The starting design is a 123-residue nanobody that sits against loops and adjoining helices of its target, a low molecular weight protein arginine phosphatase from Bacillota.

Target sequence: MRILFVCTGNTCRSPMAAALMRRELDKRGAGNIIIDSAGLAAFGQPASPNAVAAIEELGGGYSQILKEHKSSTVTREMLEQSDIIAVMSDSHAKAVIELGADPERVRVLAGDGNGIADPFSGDINVYRQTRDQLEKAVRDLADDVIKNEE

Starting nanobody: QVQLQESGGGLVQAGGSLRLTCALSERTSNILALGWFRQPPGKEREFVASLLLEIGFIHYTDSVKGRFTISRDNAENTLYLQMNSLKTEDTAVYYCAADARSEYDPGGREVYWGQGTQVTVSS

The predicted pose of the binder on its target:
């Protein structure tokens, strides 16, 4: 099984979600699930330093995923290879479907309402809020994924 | 290999306009996305605007939304950034960039950067 997290730039929300999902699935013993992230338009940039810091606060070494991260533009092949395409908002969902994603594979991560807020230009506290939203959404996604693996 | 060359920078008063141009080499068939970045004095390079070519998805950083317009001319193989209502905070070296599939490494990606063009906005 392959899960792809998509946001716009692939420097904040989607690489954080990927790290948090890896952490959650490791806790559940589901190490065979492949996790990746991409952006709607990305240019090989590293993850935001505040994204790295926010994940590092959780410990367990999962911030290393972000420290090694380079942003990557989503492709049709990535969408076709993915069993689940997890996006941050309805507009991201529309964009990946227009790019060729199967709508039945697309999941909009539901934070506390209208998707996952973009922390861009925010300080560490804004990134912590985004992390907490993503952690909750990732836990819910992991519940769905593990139930469907039987 | 994709080569990118920016032009159209210069000195302009606040409230003015500039149009940046990025000429792309003829070898551009594998480009996934085009974008503009800027590096303000003493700061790291930051995102300005992008265009996902396949579906025409456009994104702007919040500070330029409503003032800047990214566009492309396929016939001329050219990317544009129309910058209106310029502010002193827009002073930076502006770079165009292309995210492309590698021609040499299957499944690989390459990002190509221009040399940059200086934009200076005076008060």
């Amino acid at each position: 099984m392959r899960i792809l997290f998509v946001c716009t730039g692939n420097t904040c929300r989607s690489p954080m979600a990927a790290a948090l999902m890896r952490r959650e699935l490791d806790k559940r013993g589901a190490g065979n699930i492949i996790i990746d992230s991409a952006g709607l338009a990305a240019f090989g940039q590293p993850a935001s330093p505040n994204a790295v810091a926010a994940i590092e606060e959780l410990g367990g070494g999962y911030s290393q995923i972000l420290k090694e991260h380079k942003s990557s533009t989503v492709t049709r092949e990535m969408l076709e290879q993915s069993d689940i395409i997890a996006v941050m908002s309805d507009s991201h969902a529309k964009a990946v479907i227009e790019l060729g994603a199967d709508p039945e594979r697309v999941r909009v991560l539901a934070g506390d309402g209208n998707g996952i807020a973009d922390p861009f230009s925010g300080d560490i506290n804004v990134y912590r809020q985004t992390r907490d939203q993503l952690e909750k959404a990732v836990r819910d996604l992991a519940d769905d994924v593990i139930k469907n693996e039987e | 290999q994709v080569q990118l060359q920016e032009s159209g920078g210069g000195l302009v008063q606040a409230g003015g306009s500039l149009r940046l141009t990025c000429a792309l080499s003829e070898r551009t068939s594998n480009i996934l996305a085009l974008g503009w970045f800027r590096q303000p004095p003493g700061k790291e390079r930051e995102f300005v605007a992008s265009l996902l070519l396949e579906i025409g998805f456009i994104h702007y950083t919040d500070s330029v939304k409503g003032r800047f317009t990214i566009s492309r001319d396929n016939a001329e193989n050219t990317l544009y950034l129309q910058m209106n209502s310029l502010k002193t905070e827009d002073t930076a070296v502006y770079y165009c960039a292309a995210d492309a599939r590698s021609e040499y490494d299957p499944g690989g990606r390459e990002v190509y950067w221009g040399q940059g063009t200086q934009v200076t906005v005076s008060s």

Numbering runs sequentially along each chain and follows no antibody scheme. The binder's Ala33, Phe37, Ser50, Ala97, Asp99 and Val111 gather around the target's loop residue Phe43. CDR1 and CDR3 also meet the target loop bearing Thr73, while CDR2 reaches the helix bearing Ala95, Glu98 and Leu99. All structures and binding effects here are computed estimates that await experimental testing.

Each mutant carries one swap in the binder and is compared with the incumbent, the best design so far.

Q: Valine 111 to leucine changes a CDR3 residue that rests on target Phe43. Would this make a stronger or a weaker candidate for binding?

A: Neither; it is predicted to be equivalent, and valine stays. Leucine keeps the contact and also reaches target Gly44, but the extra reach apparently adds little.

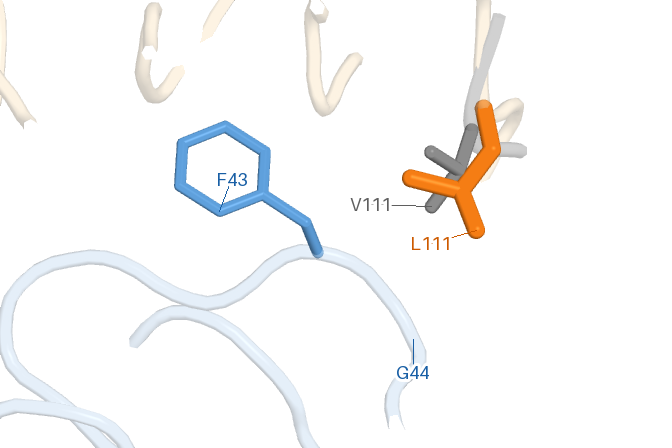
Valine 111 to leucine beside target Phe43 and Gly44, with the old side chain gray, the new one orange and target residues blue. Only one of the repeated predictions is pictured each time, with dashes for its possible hydrogen bonds; the description keeps to bonds found in a majority of the models.

Q: In CDR2, Ile55 lies against target Ala95, Glu98 and Leu99. Is complex formation favoured or disfavoured by isoleucine 55 to glutamine?

A: Strongly disfavoured, the prediction says. No reliable bound arrangement emerges. A longer, flexible side chain with an amide tip may suit this helix less well than a compact, branched one.

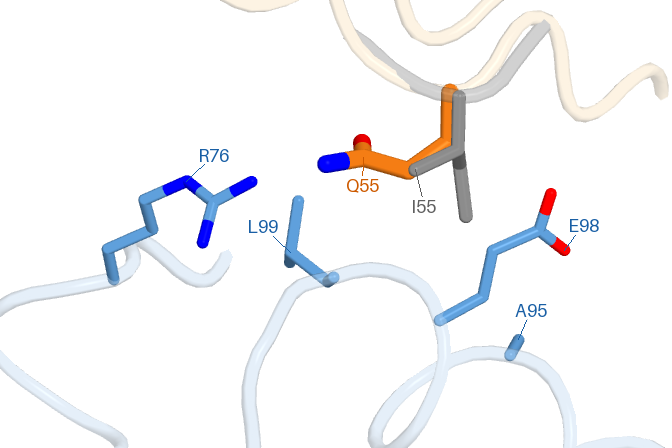
Isoleucine 55 to glutamine, overlaid on the earlier pose, with target Arg76, Ala95, Glu98 and Leu99.

Q: Leucine 32 to arginine replaces a CDR1 contact with target Thr73 and Thr75. Would this mutant outcompete the incumbent?

A: No, it is expected to lose badly, and it cannot be placed on the target with confidence. Arginine probably brings unwanted length and charge where leucine covers the threonines' nonpolar surfaces.

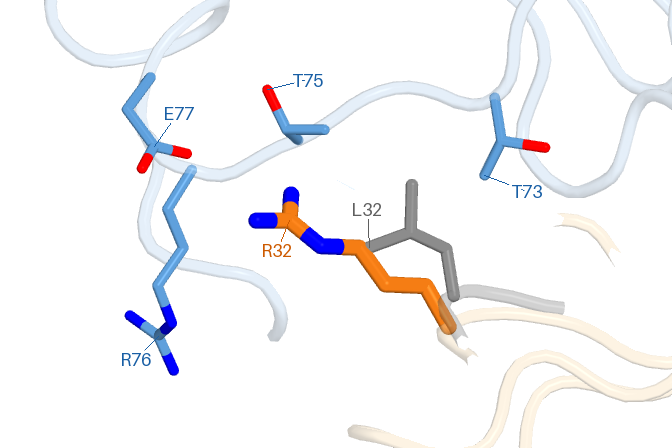
Leucine 32 to arginine, overlaid on the earlier pose, with target Thr73, Thr75, Arg76 and Glu77.

Q: Gly35 in CDR1 only grazes target Phe43. Could glycine 35 to proline give a tighter hold?

A: No, the modelled hold is far looser, and the binding geometry is uncertain. Proline restricts the backbone and removes its amide hydrogen, which may distort the strand beside the target's ring.

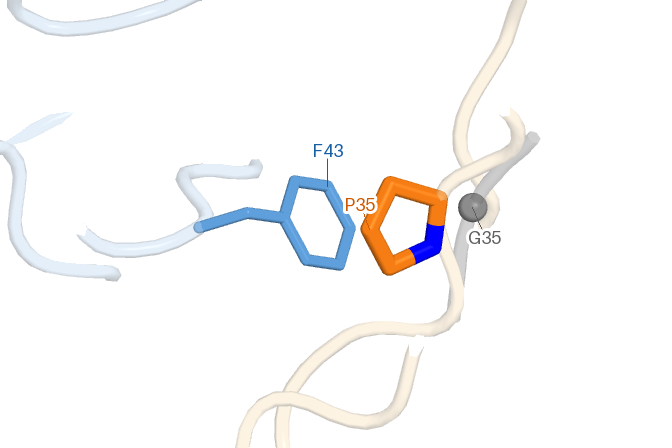
Glycine 35 to proline, overlaid on the earlier pose, with target Phe43.

Q: Would glycine 35 to aspartate, at that same glancing contact with target Phe43, make a stronger or a weaker candidate?

A: Much weaker, by prediction, again without a dependable pose. Burying a carboxylate beside the ring is likely costly, and both swaps here suggest there is little spare room.

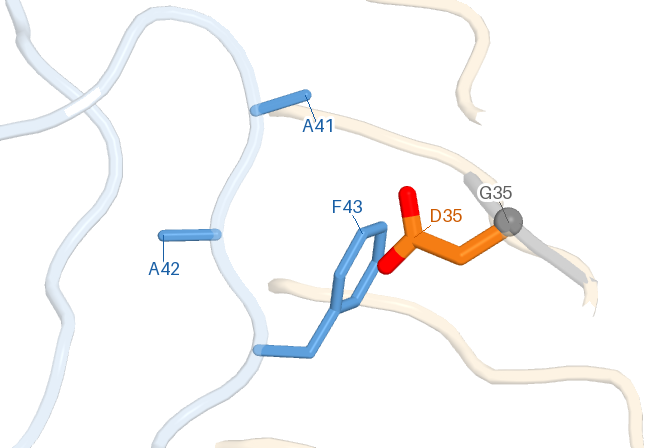
Glycine 35 to aspartate, overlaid on the earlier pose, with target Ala41, Ala42 and Phe43.

Q: Leucine 32 to glycine removes the side chain lying across target Thr73 and Thr75. Is complex formation favoured or disfavoured?

A: Heavily disfavoured in the calculation, which settles on no convincing complex. Lost packing and a floppier CDR1 could both contribute. The starting design remains the incumbent.

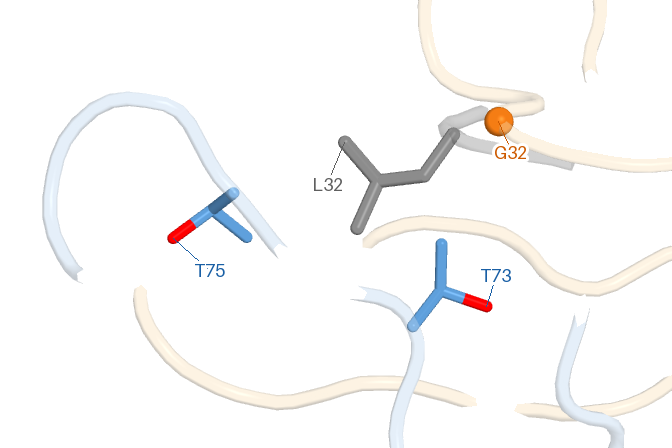
Leucine 32 to glycine beside target Thr73 and Thr75.

Q: Phenylalanine 57 to isoleucine replaces a CDR2 ring touching target Thr8, Leu40 and Ala95. Would this mutant outcompete the incumbent?

A: Yes, it is predicted to, and it becomes the incumbent. Isoleucine retains only the contact with target Ala95, so the contacts alone do not explain the gain. Perhaps a smaller side chain lets CDR2 settle more comfortably.

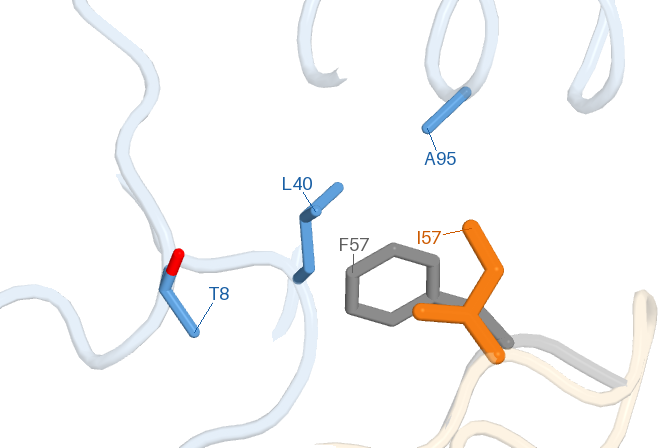
Phenylalanine 57 to isoleucine beside target Thr8, Leu40 and Ala95.

Q: In CDR3, Arg109 hydrogen-bonds to the backbone of target Thr73. Could arginine 109 to glutamine tighten the hold?

A: Yes, the computed hold is tighter, and the swap is carried forward. Glutamine preserves that bond and also nestles against target Ser72 and Thr73. The shorter, neutral side chain seems to fit this loop more closely.

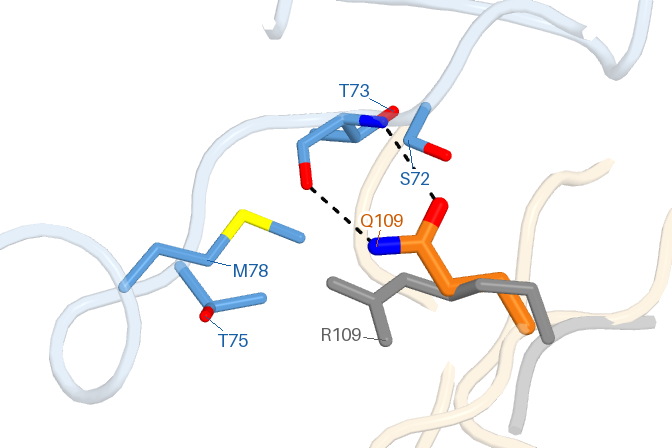
Arginine 109 to glutamine beside target Ser72, Thr73, Thr75 and Met78.

Q: Alanine 33 to asparagine changes a small CDR1 residue touching target Phe43. Is the result a stronger or a weaker candidate?

A: Stronger, the prediction suggests, so Asn33 joins Ile57 and Gln109 in the incumbent. It still meets the ring and adds hydrogen bonds to the target's Leu40 backbone and Thr73, plausibly tying both target loops to the binder. Nearby, binder Phe47 and Ser50 gain contact with target Ala41, and binder His59 with target Leu40. Binder Leu52 and Asp99 let go of target Leu40 and Ala42, respectively.

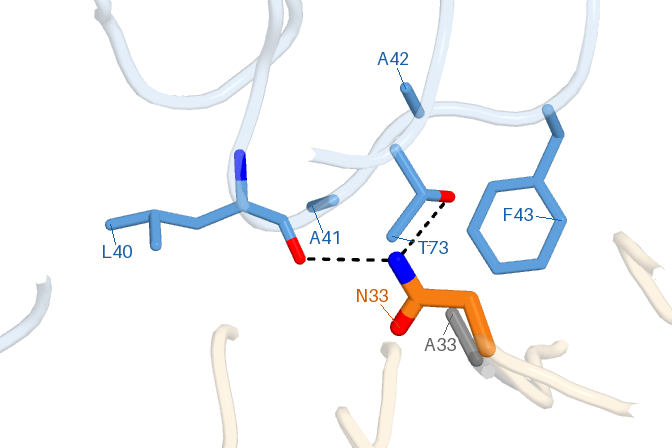
Alanine 33 to asparagine among target Leu40, Ala41, Ala42, Phe43 and Thr73.

Q: Asparagine 33 to valine replaces that link between target Leu40 and Thr73, beside Phe43. Is complex formation favoured or disfavoured?

A: Disfavoured, as modelled, so asparagine stays. Valine touches target Phe43 and Thr73 without either hydrogen bond, and binder Phe47 and Ser50 lose target Ala41. This supports the idea that the amide's bonds matter more than simply filling the space.

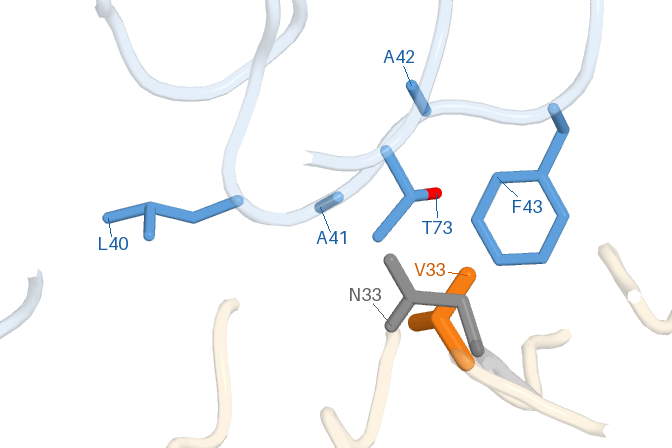
Asparagine 33 to valine among target Leu40, Ala41, Ala42, Phe43 and Thr73.

Q: Asp99 in CDR3 leans on target Phe43 and hydrogen-bonds to target Thr73. Would aspartate 99 to asparagine outcompete the incumbent?

A: Probably not; they are predicted to be evenly matched, and aspartate stays. Asparagine keeps both interactions and adds a hydrogen bond to the target's Ala42 backbone. The negative charge appears dispensable when shape and bonding are preserved.

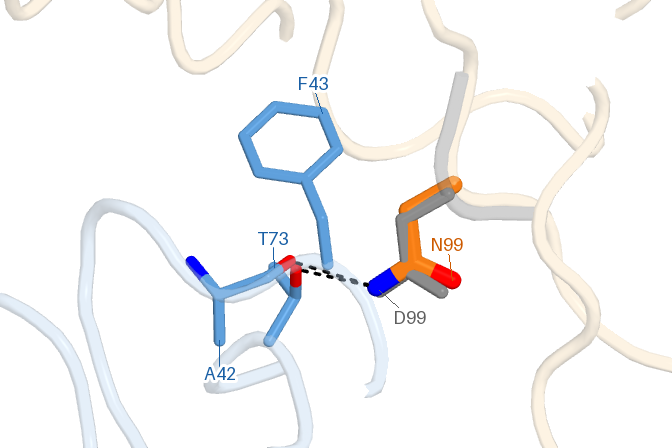
Aspartate 99 to asparagine beside target Ala42, Phe43 and Thr73.

Q: Could leucine 32 to threonine, at the contact with target Thr73 and Thr75, give a tighter hold?

A: No, a far looser hold is predicted. Threonine reaches only target Thr73, and binder Gln109 loses its packing and backbone bond there. New contacts from binder Asn33 and Asp99 to target Thr73, and from binder Arg101 to target Thr75, apparently cannot compensate. Taken with arginine and glycine, this points to a need for leucine's size and nonpolar character.

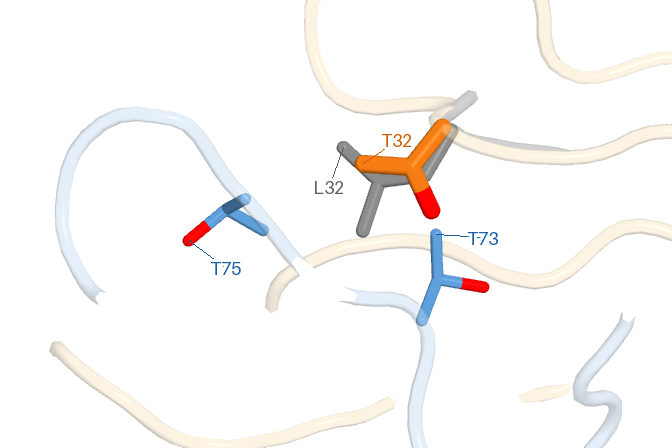
Leucine 32 to threonine beside target Thr73 and Thr75.

Q: Aspartate 99 to phenylalanine puts a ring where the binder touches target Phe43 and bonds to target Thr73. Is this a stronger or a weaker candidate?

A: Far weaker, according to the calculation. The ring spreads over target Ala42, Phe43, Gly44, Ser72 and Thr73, but the hydrogen bond is gone. Broader contact seems a poor substitute for the small polar group that aspartate and asparagine both supply.

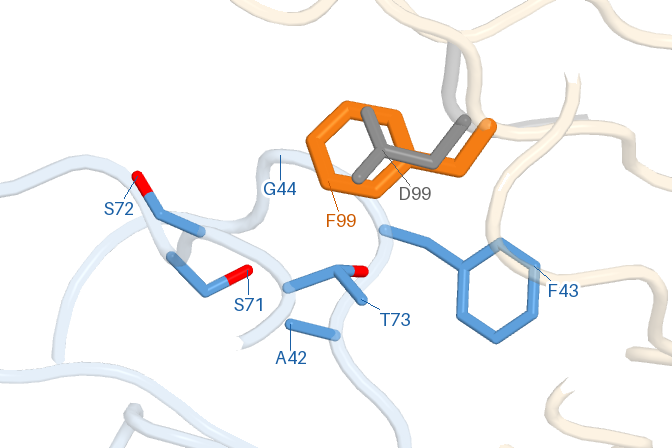
Aspartate 99 to phenylalanine among target Ala42, Phe43, Gly44, Ser71, Ser72 and Thr73.

Q: Ala97 in CDR3 sets its methyl group against target Phe43. Does alanine 97 to glycine favour or disfavour complex formation?

A: Neither; predicted formation is about the same, and alanine stays. Glycine hardly reaches the ring, but binder Trp113 now meets it, possibly making up the difference.

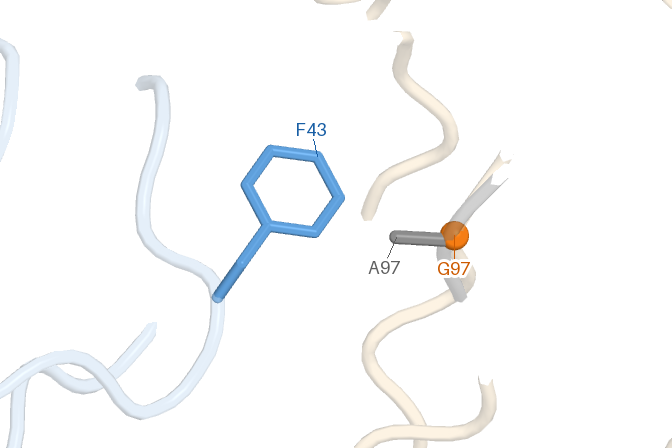
Alanine 97 to glycine beside target Phe43.

Q: Would alanine 97 to tryptophan, at the same contact with target Phe43, outcompete the incumbent?

A: No, it is expected to lose by a wide margin, with no trustworthy placement on the target. Since alanine and glycine both fit, tryptophan probably fills the space the target's ring needs.

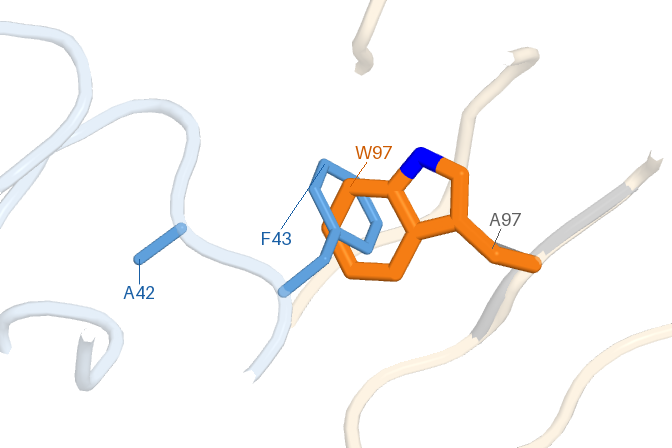
Alanine 97 to tryptophan, overlaid on the earlier pose, with target Ala42 and Phe43.

Q: The incumbent's Ile55 rests on target Glu98 and Leu99. Could isoleucine 55 to threonine tighten the hold?

A: No, the modelled hold stays similar, and isoleucine is retained. Threonine keeps both contacts, while binder Asn33 gains packing against target Thr73. Unlike glutamine, threonine branches close to the backbone as isoleucine does, so shape may matter more here than polarity.

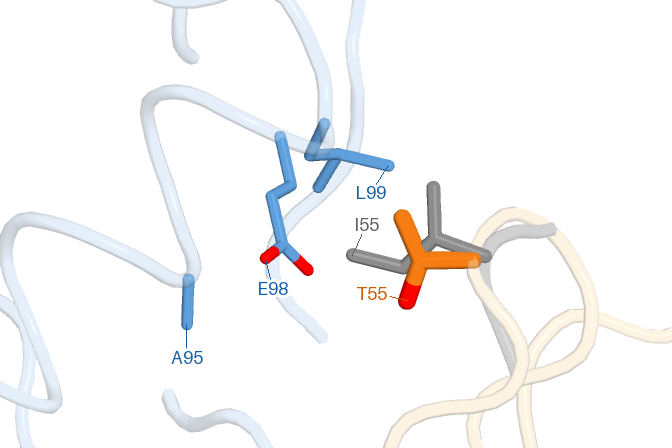
Isoleucine 55 to threonine beside target Ala95, Glu98 and Leu99.

Q: Isoleucine 57 to valine shortens the side chain touching target Ala95. Would that make a stronger or a weaker candidate?

A: Neither; the two are computed to be equivalent, and isoleucine stays. Valine only brushes target Ala95, suggesting that this contact contributes little and that shedding the ring underlies the earlier gain.

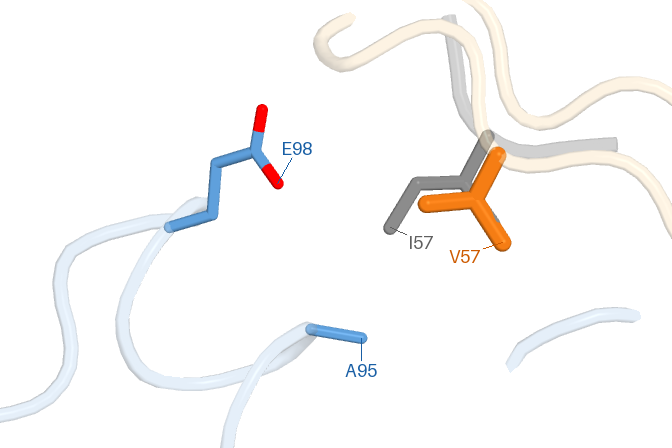
Isoleucine 57 to valine beside target Ala95 and Glu98.

Q: His59 in CDR2 meets target Thr8, Leu40 and Ala41. Is complex formation favoured or disfavoured by histidine 59 to threonine?

A: Neither, in the prediction, so the incumbent stands. Threonine keeps only target Ala41, which binder Ser50 no longer touches. The lost contacts seem to carry little weight.

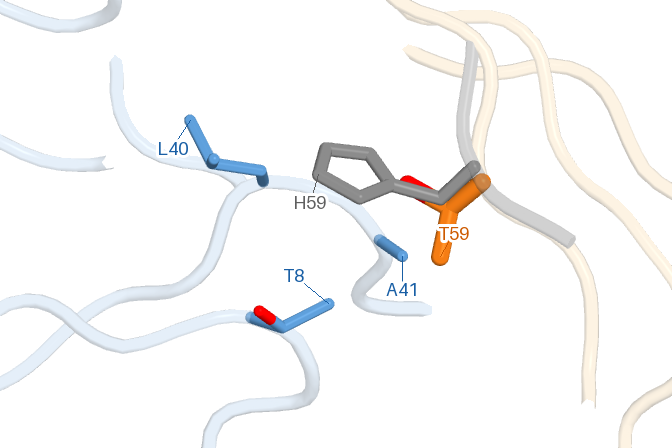
Histidine 59 to threonine beside target Thr8, Leu40 and Ala41.

The best design overall combines phenylalanine 57 to isoleucine, arginine 109 to glutamine and alanine 33 to asparagine. It is predicted to be a far better binder than the start, with a confidently modelled interface.

Final nanobody: QVQLQESGGGLVQAGGSLRLTCALSERTSNILNLGWFRQPPGKEREFVASLLLEIGIIHYTDSVKGRFTISRDNAENTLYLQMNSLKTEDTAVYYCAADARSEYDPGGQEVYWGQGTQVTVSS

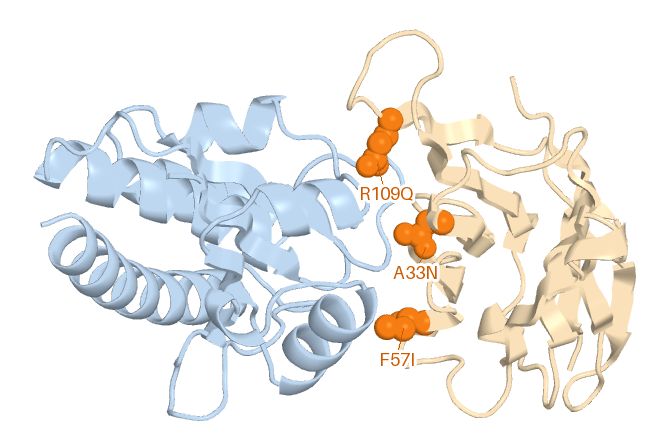
The final complex, with the target pale blue, the binder pale orange and side chains that differ from the start as orange spheres.

The predictions favour a binder that leaves room for target Phe43 and hydrogen-bonds to the loops around it. On the binder, that means glycine at 35, alanine or glycine at 97, asparagine at 33 to bridge target Leu40 and Thr73, and aspartate or asparagine at 99. Along the target's Ser72 to Thr75 stretch, they favour leucine at binder position 32 and glutamine at 109. Against the target helix, compact branched side chains do best: isoleucine or threonine at 55, and isoleucine or valine at 57. Binder positions 59 and 111 each tolerate the one alternative tried.

The predictions argue against aromatic bulk at binder positions 57, 97 and 99, proline or aspartate at 35, glutamine at 55 and valine at 33, and against trading Leu32 for a smaller or charged residue.